User: The target is a YCII-related domain-containing protein from Actinomycetes: MQDPLGDRRRRRGAPQDHRRGAADVTRFVVLIAYGSSEWDGASAETRDYYFRAHDAFSAYVAEHGTEHSSGALADPGAATTVRRAGRARDGDVVVTIGPFAETTEQVGGYYDVELPDLDHAITAASLLPAAYSVEIRPTITIT

The starting binder is this nanobody: EVQLVESGGGLVQAGGSLRLSCVASGITVKFRWMAWYRQPPGNERDWVATIGALMTDYADSVKGRFTVSRDNAKNTLYLQMNSLEPEDTATYYCWDHRSDIWGQGTLVTVSS

A model of the two together, with the target as the first chain:
């Protein structure tokens, strides 16, 4: 069980924007990673657990904020990595099959959500299947 | 009030295709755990396909032939059925997990 004691951040909207709710929200990208998928070849009970867990996540986000998008990613073998030789501005383009990082867990899905703070994001993430590593990353506004 | 209304059923020859629709009201289909079931004449209701936020799943008997999808702008769930077989003859129902609400069903008859 995760401890949700991480930093908390609040932002308040401008007074004239009456269509906003009573509380500020933060936008998070939630990245889902795992080493090997339980999904393929799983029993009906295991697949039901995954549907239930993801639906619980989405229900929590709908109750406390907004889910903007989500996506399942293809297997890491379907990834394409593009680099420049030597990381140089004038280096040749190098294209390789596979993800840019060789890790024991690879990103397999994402959610793009707004929630009041990190504690809400941690609570939502805790509803996802136990086999996942879930990374929560707030987005920033570029000015 | 949650309502699900299926349509698009009918008579089709074996090998043909048909697309079923399930129009939802009282809920938003986007990201939700929803499913298609079917009830062959004189038999129990069987699971066909499920759609969730990040995944879909299919009964072995329909894998590769049926595709579940949704159109969020129309608040509609679809079942695309290809390479239909007489054994696919059934009343098809859509279902919403959270509300536990079923549609009224739409009849599909596949003739040889």
């Amino acid at each position: 069980m995760q401890d949700p004691l991480g930093d908390r951040r609040r932002r308040r909207g401008a007074p004239q924007d009456h269509r906003r709710g009573a509380a500020d929200v933060t936008r998070f990208v939630v990245l889902i990673a795992y080493g090997s998928s339980e999904w393929d070849g799983a029993s009906a009970e295991t697949r039901d657990y995954y549907f239930r867990a993801h639906d619980a996540f989405s229900a929590y986000v709908a109750e406390h904020g907004t889910e903007h998008s989500s996506g399942a990613l293809a297997d890491p073998g379907a990834a394409t990595t593009v680099r420049r030789a030597g990381r140089a501005r004038d280096g040749d383009v190098v294209v390789t099959i596979g993800p840019f990082a060789e890790t024991t867990e690879q990103v397999g899905g994402y959610y793009d959500v707004e929630l009041p703070d990190l504690d809400h994001a941690i609570t939502a993430a805790s509803l996802l299947p136990a086999a996942y590593s879930v990374e929560i990353r707030p987005t920033i506004t570029i000015t | 009030e949650v309502q699900l209304v299926e349509s698009g059923g009918g008579l089709v020859q074996a090998g043909g295709s048909l697309r079923l629709s399930c129009v939802a009201s009282g809920i938003t289909v986007k990201f939700r755990w929803m499913a298609w079931y079917r009830q062959p004449p004189g038999n129990e209701r069987d699971w066909v396909a499920t759609i969730g936020a990040l995944m879909t799943d299919y009964a072995d008997s329909v894998k590769g032939r049926f595709t579940v999808s949704r159109d969020n702008a129309k608040n509609t769930l679809y079942l695309q059925m290809n390479s239909l077989e007489p054994e696919d003859t059934a009343t098809y129902y859509c279902w919403d997990h959270r509300s536990d609400i079923w549609g009224q069903g739409t009849l599909v008859t596949v003739s040889s």

Where do they meet?

Reply: The site spans a helical face of the target, including R47, F51 and D55, the loop residue W39, and strands carrying E67 to A72 and Y111. All three of the binder's CDR loops touch it. Numbering runs sequentially along each chain, with no antibody scheme. Every structure and binding effect described here is computed, not measured.

User: What do F31Y, T56E and D57F do to the binder?

Reply: They bring a large predicted loss. The variant has no reliable pose, so its contacts are unknown. Binder D57 originally forms a salt bridge with target R47, which phenylalanine cannot do, but any of the three changes could be responsible.

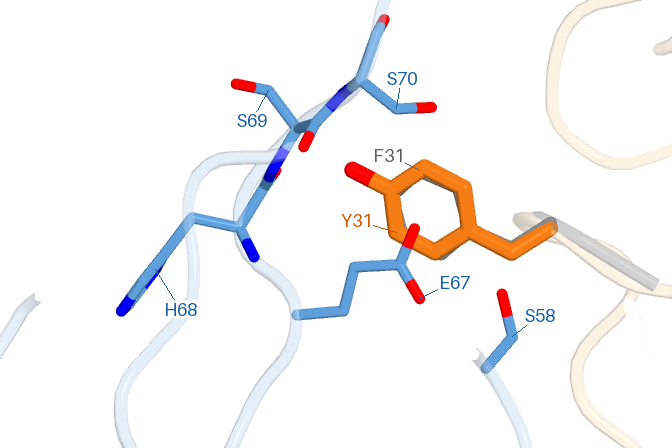
F31Y laid onto the earlier pose near target E67 and S69, with the old side chain gray, the new one orange and target residues blue. In every panel, a dashed line is a polar contact in that particular model; a bond that most other predictions lack is treated as absent in the text.

User: What about I51V, D57E and R98K?

Reply: This variant is predicted to bind far worse and cannot be placed with confidence. Binder I51 only grazes target F51, while D57 and R98 pair with target R47 and D55. Both charges are preserved, so side-chain length and shape may matter.

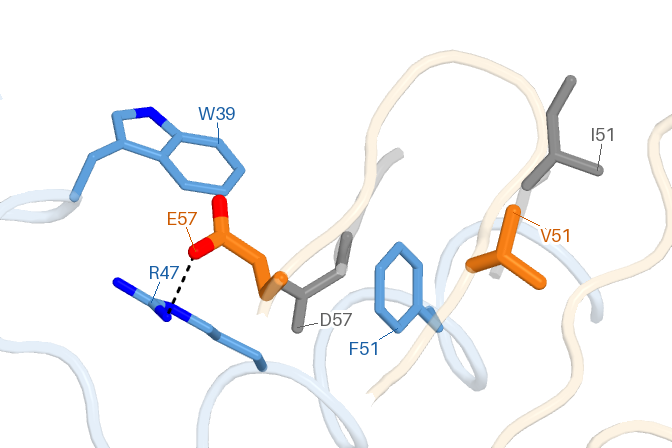
D57E and I51V beside target W39, R47 and F51.

User: And R98Q alone?

Reply: That is a predicted loss. In CDR3, R98 forms a salt bridge with target D55 and rests against A59, whereas neutral glutamine makes no lasting contact. Binder W33 also loses touch with target D48. The charge pair appears useful.

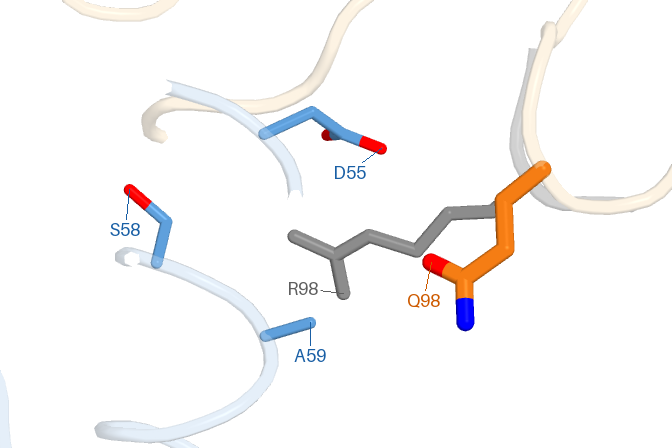
R98Q with target D55, S58 and A59.

User: How does T50V fare?

Reply: The predicted loss is large, with no dependable pose. In CDR2, T50 lies against target F51. Valine is nearly the same size but has no hydroxyl, which suggests that group matters, although the contacts do not show why.

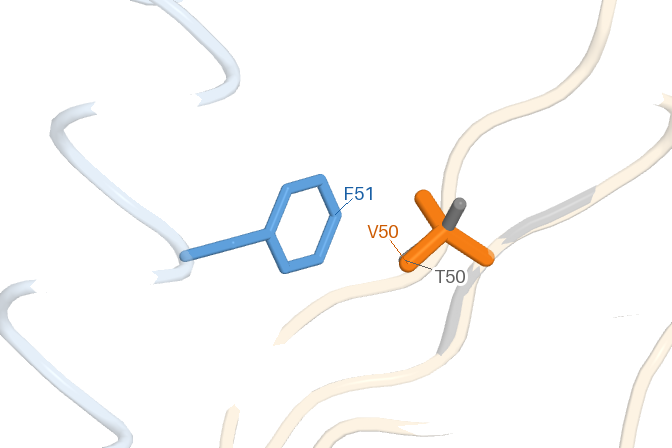
T50V laid onto the earlier pose beside target F51.

User: What happens with K30V, L54F and T56L?

Reply: Predicted binding is far worse. Binder V30 reaches target S70, F54 trades target S70, G71 and Y111 for I32 and G109, and binder L56 stays peripheral. Elsewhere, binder W33 loses target D48 and its backbone hydrogen bond to D55, and binder M55 loses target H54. The combination may unsettle neighbouring contacts, but no single change can be blamed.

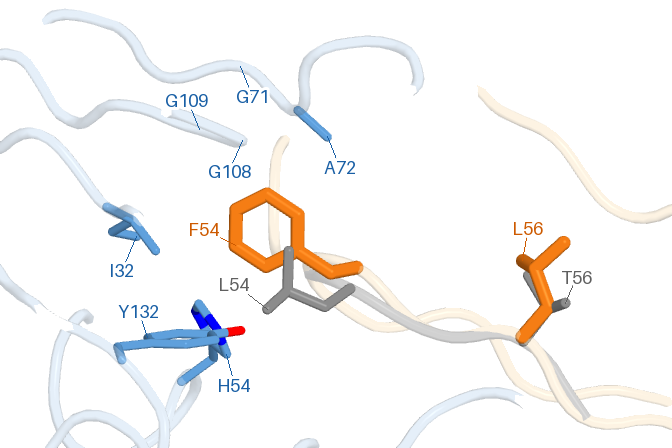
L54F and T56L near target I32, H54 and G109, with the old binder laid onto the new pose.

User: What does F31P do?

Reply: It gives a predicted gain and becomes the best design so far. This CDR1 position keeps its contact with target E67 and exchanges S69 for S58, while binder K30 gains a hydrogen bond to the backbone of target S70. A compact residue may let the loop sit better on this polar patch.

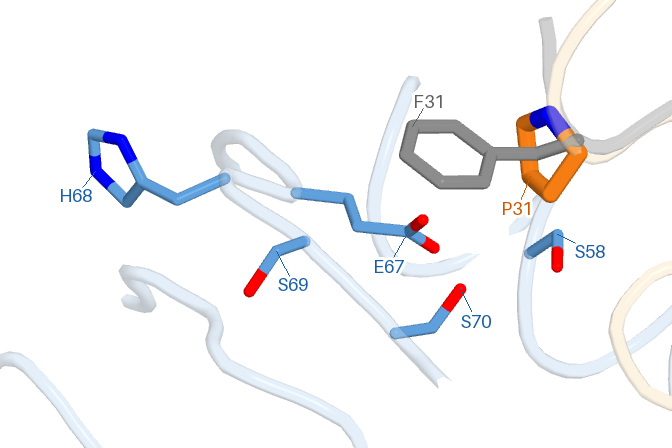
F31P among target S58, E67, S69 and S70.

User: With P31 kept, what about L54F alone?

Reply: Predicted binding is about the same, so leucine stays. Binder L54 nestles among target H54, S70, G71, A72 and Y111. Phenylalanine gives up S70 and adds I32, G109 and Y110, while binder A53 shifts from target Y111 to H54. The ring fits, but its wider reach brings no evident benefit.

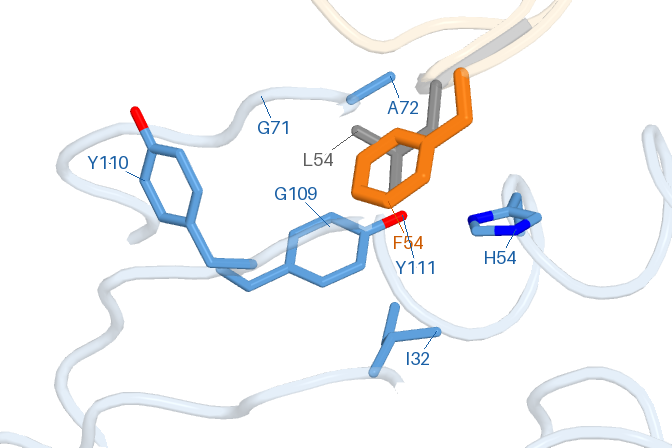
L54F among target I32, H54, A72 and Y111.

User: And W33Y?

Reply: This variant is predicted to bind better and is now the best design so far. Like tryptophan, binder Y33 lies against target F51, R52 and D55, with a backbone hydrogen bond to D55, and it adds a hydrogen bond to D48. Binder H97 now reaches target R52 and binder R98 bonds to the backbone of D55, though binder K30 loses its bond to target S70. The smaller ring may help CDR3 settle against the helix.

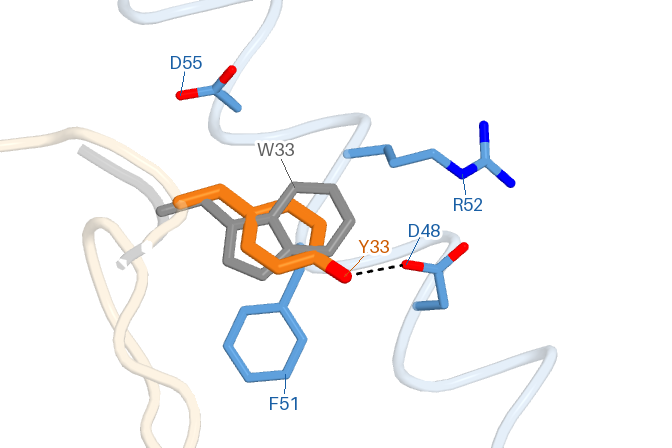
W33Y against target D48, F51, R52 and D55.

User: Carrying P31 and Y33 forward, what does L54S do?

Reply: It produces a predicted loss. Of leucine's target contacts, serine retains only A72. Binder P31, A53 and D57 also lose target E67, Y111 and W39, respectively. A small polar side chain probably leaves this pocket underfilled.

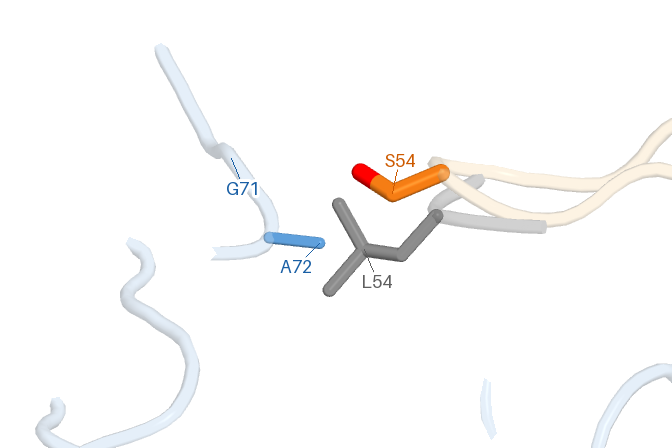
L54S near target G71 and A72, with the old binder laid onto the new pose.

User: And L54F, now that Y33 is present?

Reply: The prediction is again essentially level, and the change is not kept. The ring reaches target I32, G109 and Y110 at the expense of S70, and binder A53 shifts as before. Either bulky hydrophobic residue seems to serve.

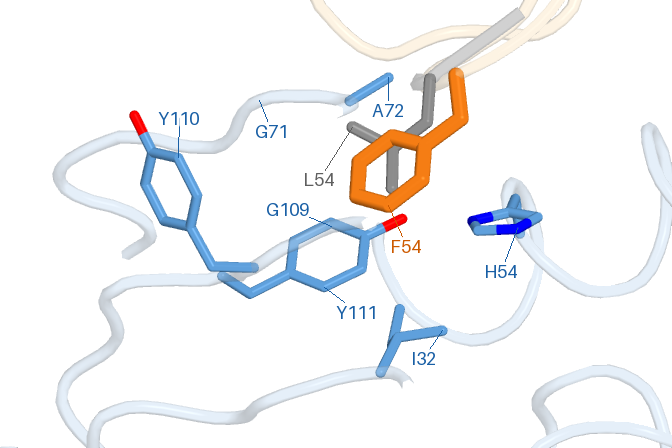
L54F with target I32, G109, Y110 and Y111.

User: What about R98T?

Reply: It is predicted to bind worse. Threonine still forms a hydrogen bond with target D55, but the salt bridge and the A59 contact disappear, and binder P31 loses target E67. Together with the glutamine result, this suggests that polarity cannot replace arginine's charge and reach.

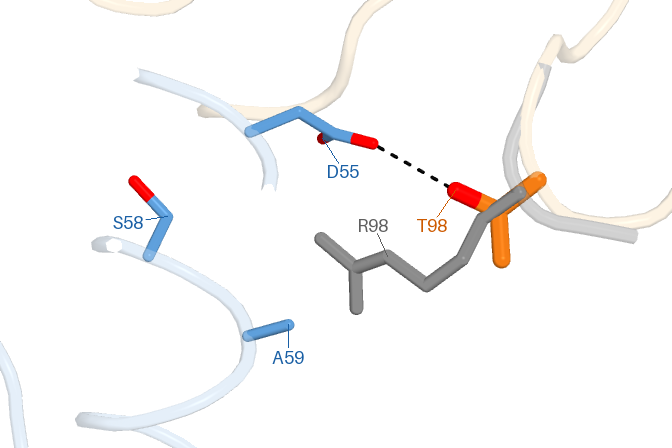
R98T beside target D55, S58 and A59.

User: How do P31L, A53R and D57E fare together?

Reply: They cause a large predicted loss, leaving no trustworthy pose. Larger residues replace binder P31, beside target S58 and E67, and binder A53, beside target Y111, so crowding is plausible. The acid that pairs with target R47 also lengthens. D57E has now appeared in two large losses, though never alone.

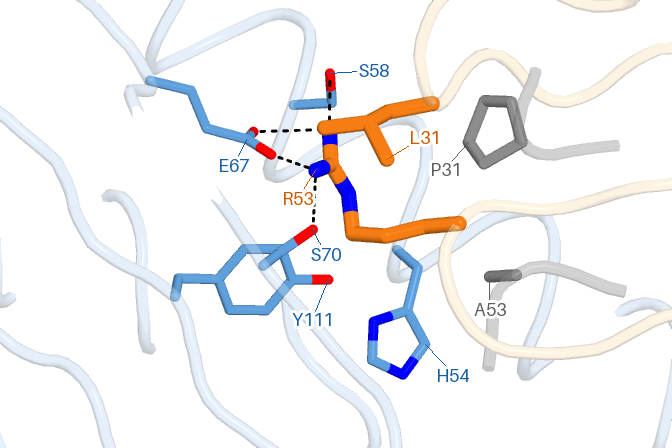
A53R and P31L near target S58, E67 and Y111.

User: What of R32Y, T56I and H97L?

Reply: This combination is predicted to bind far worse. Binder R32 only brushes target D55, whereas Y32 rests on target S58. Binder position 56 remains marginal, position 97 still meets target R52, and P31 loses target E67. These modest differences do not explain so large a drop.

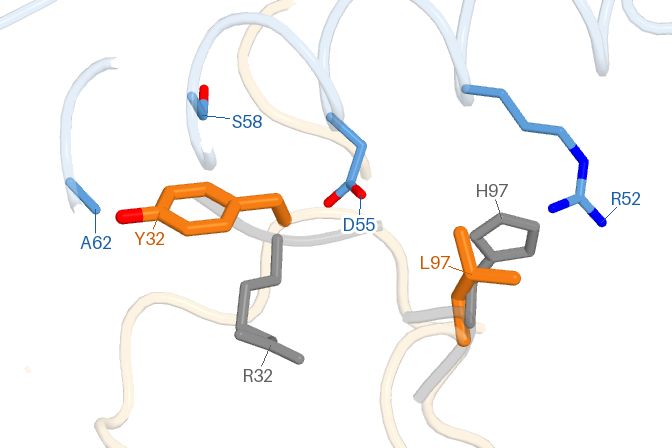
R32Y and H97L with target R52, D55 and S58.

User: And T56M?

Reply: There is little predicted difference, so threonine stays. Both side chains merely skim target W39 and F51, which may be why extra hydrophobic bulk adds nothing. Binder P31 loses target E67 here too, so that contact seems dispensable.

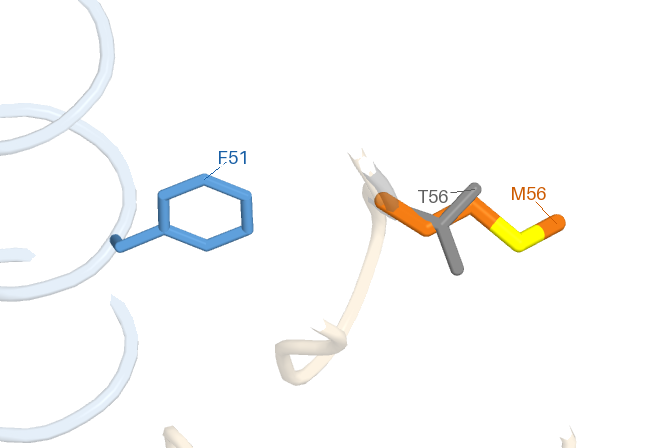
T56M beside target F51.

User: What do P31N, L54F and H97Y do?

Reply: They yield a predicted gain, and all three enter the best design so far. Binder N31 replaces proline's contacts with hydrogen bonds to target E67 and S70, and binder K30 gains a salt bridge with E67. Binder F54 spreads across its pocket as before, and Y97 keeps the contact with target R52. Since L54F alone is neutral, the new polar network is a plausible explanation, but neither P31N nor H97Y is tested separately.

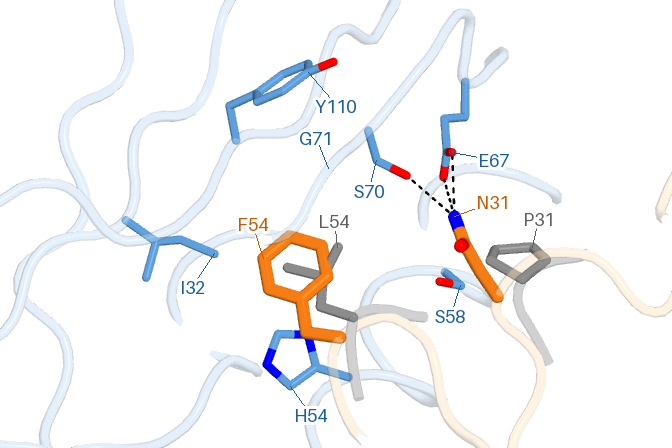
L54F and P31N near target I32, H54, E67 and S70.

User: From there, what about Y33F?

Reply: Predicted binding hardly moves, and tyrosine is retained. Phenylalanine drops the hydrogen bond to target D48 but keeps the contacts with F51, R52 and D55, including the backbone bond. The ring therefore seems to matter more than its hydroxyl.

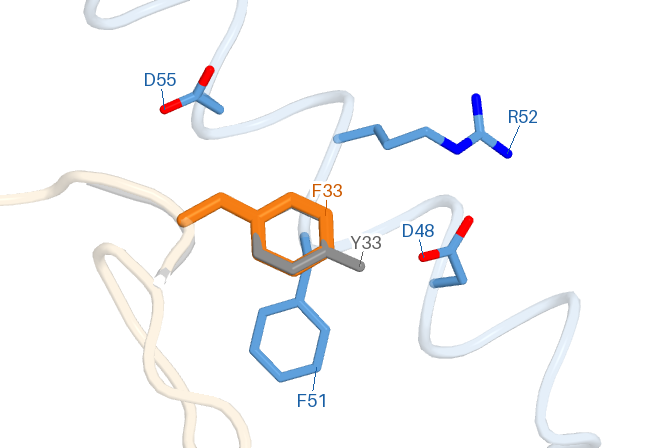
Y33F against target D48, F51, R52 and D55.

User: How does M55W compare?

Reply: It is predicted to bind about equally well, so methionine remains. Binder M55 touches target W39, Y50, F51 and H54. Tryptophan swaps H54 for Y34 and adds a hydrogen bond to target Y132. This aromatic patch apparently accommodates either residue.

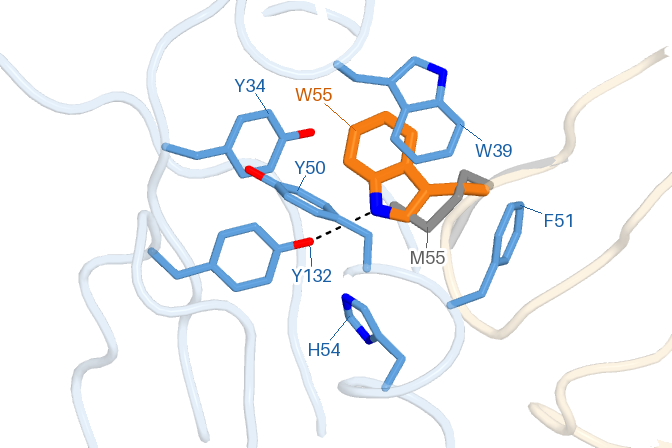
M55W among target Y34, W39, Y50 and Y132, with the old binder laid onto the new pose.

User: And N31R, Y33V and F54M?

Reply: The result is a large predicted loss. Binder R31 forms a salt bridge with target E67 and still bonds to S70, but binder V33 loses target R52 and both hydrogen bonds, and binder M54 loses target I32, G109 and Y110. Binder K30 no longer pairs with E67, and binder A53 and M55 part from target H54. Removing both rings may outweigh the new charge pair, though the effects cannot be separated.

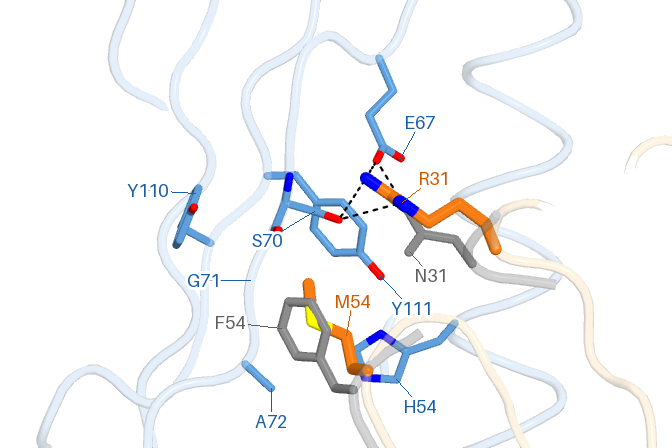
F54M and N31R near target H54, E67, S70 and Y111.

User: Which design is best overall?

Reply: The one carrying F31N, W33Y, L54F and H97Y, which has a confidently modelled interface and is predicted to bind far better than the start: EVQLVESGGGLVQAGGSLRLSCVASGITVKNRYMAWYRQPPGNERDWVATIGAFMTDYADSVKGRFTVSRDNAKNTLYLQMNSLEPEDTATYYCWDYRSDIWGQGTLVTVSS

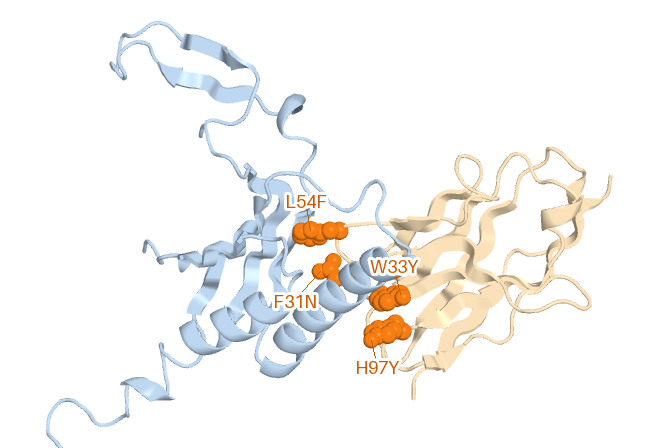
The final complex, with the target pale blue, the binder pale orange and side chains that differ from the start as orange spheres.

User: What does this target want from a binder?

Reply: Along the helix, the predictions favor tyrosine or phenylalanine at binder position 33, over target F51 and R52, and arginine at 98, opposite target D55. On the strands they favor leucine or phenylalanine at binder position 54, while methionine or tryptophan at 55 suits the aromatic patch around target W39. The best design also sets K30 and N31 against target E67 and Y97 against target R52, although their individual contributions are uncertain.

The predictions favor keeping binder T50 and, less certainly, D57 opposite target R47, since D57 only changes alongside other residues. They argue against valine at 50, a small polar residue at 54, a neutral one at 98 and, tentatively, removing the ring at 33.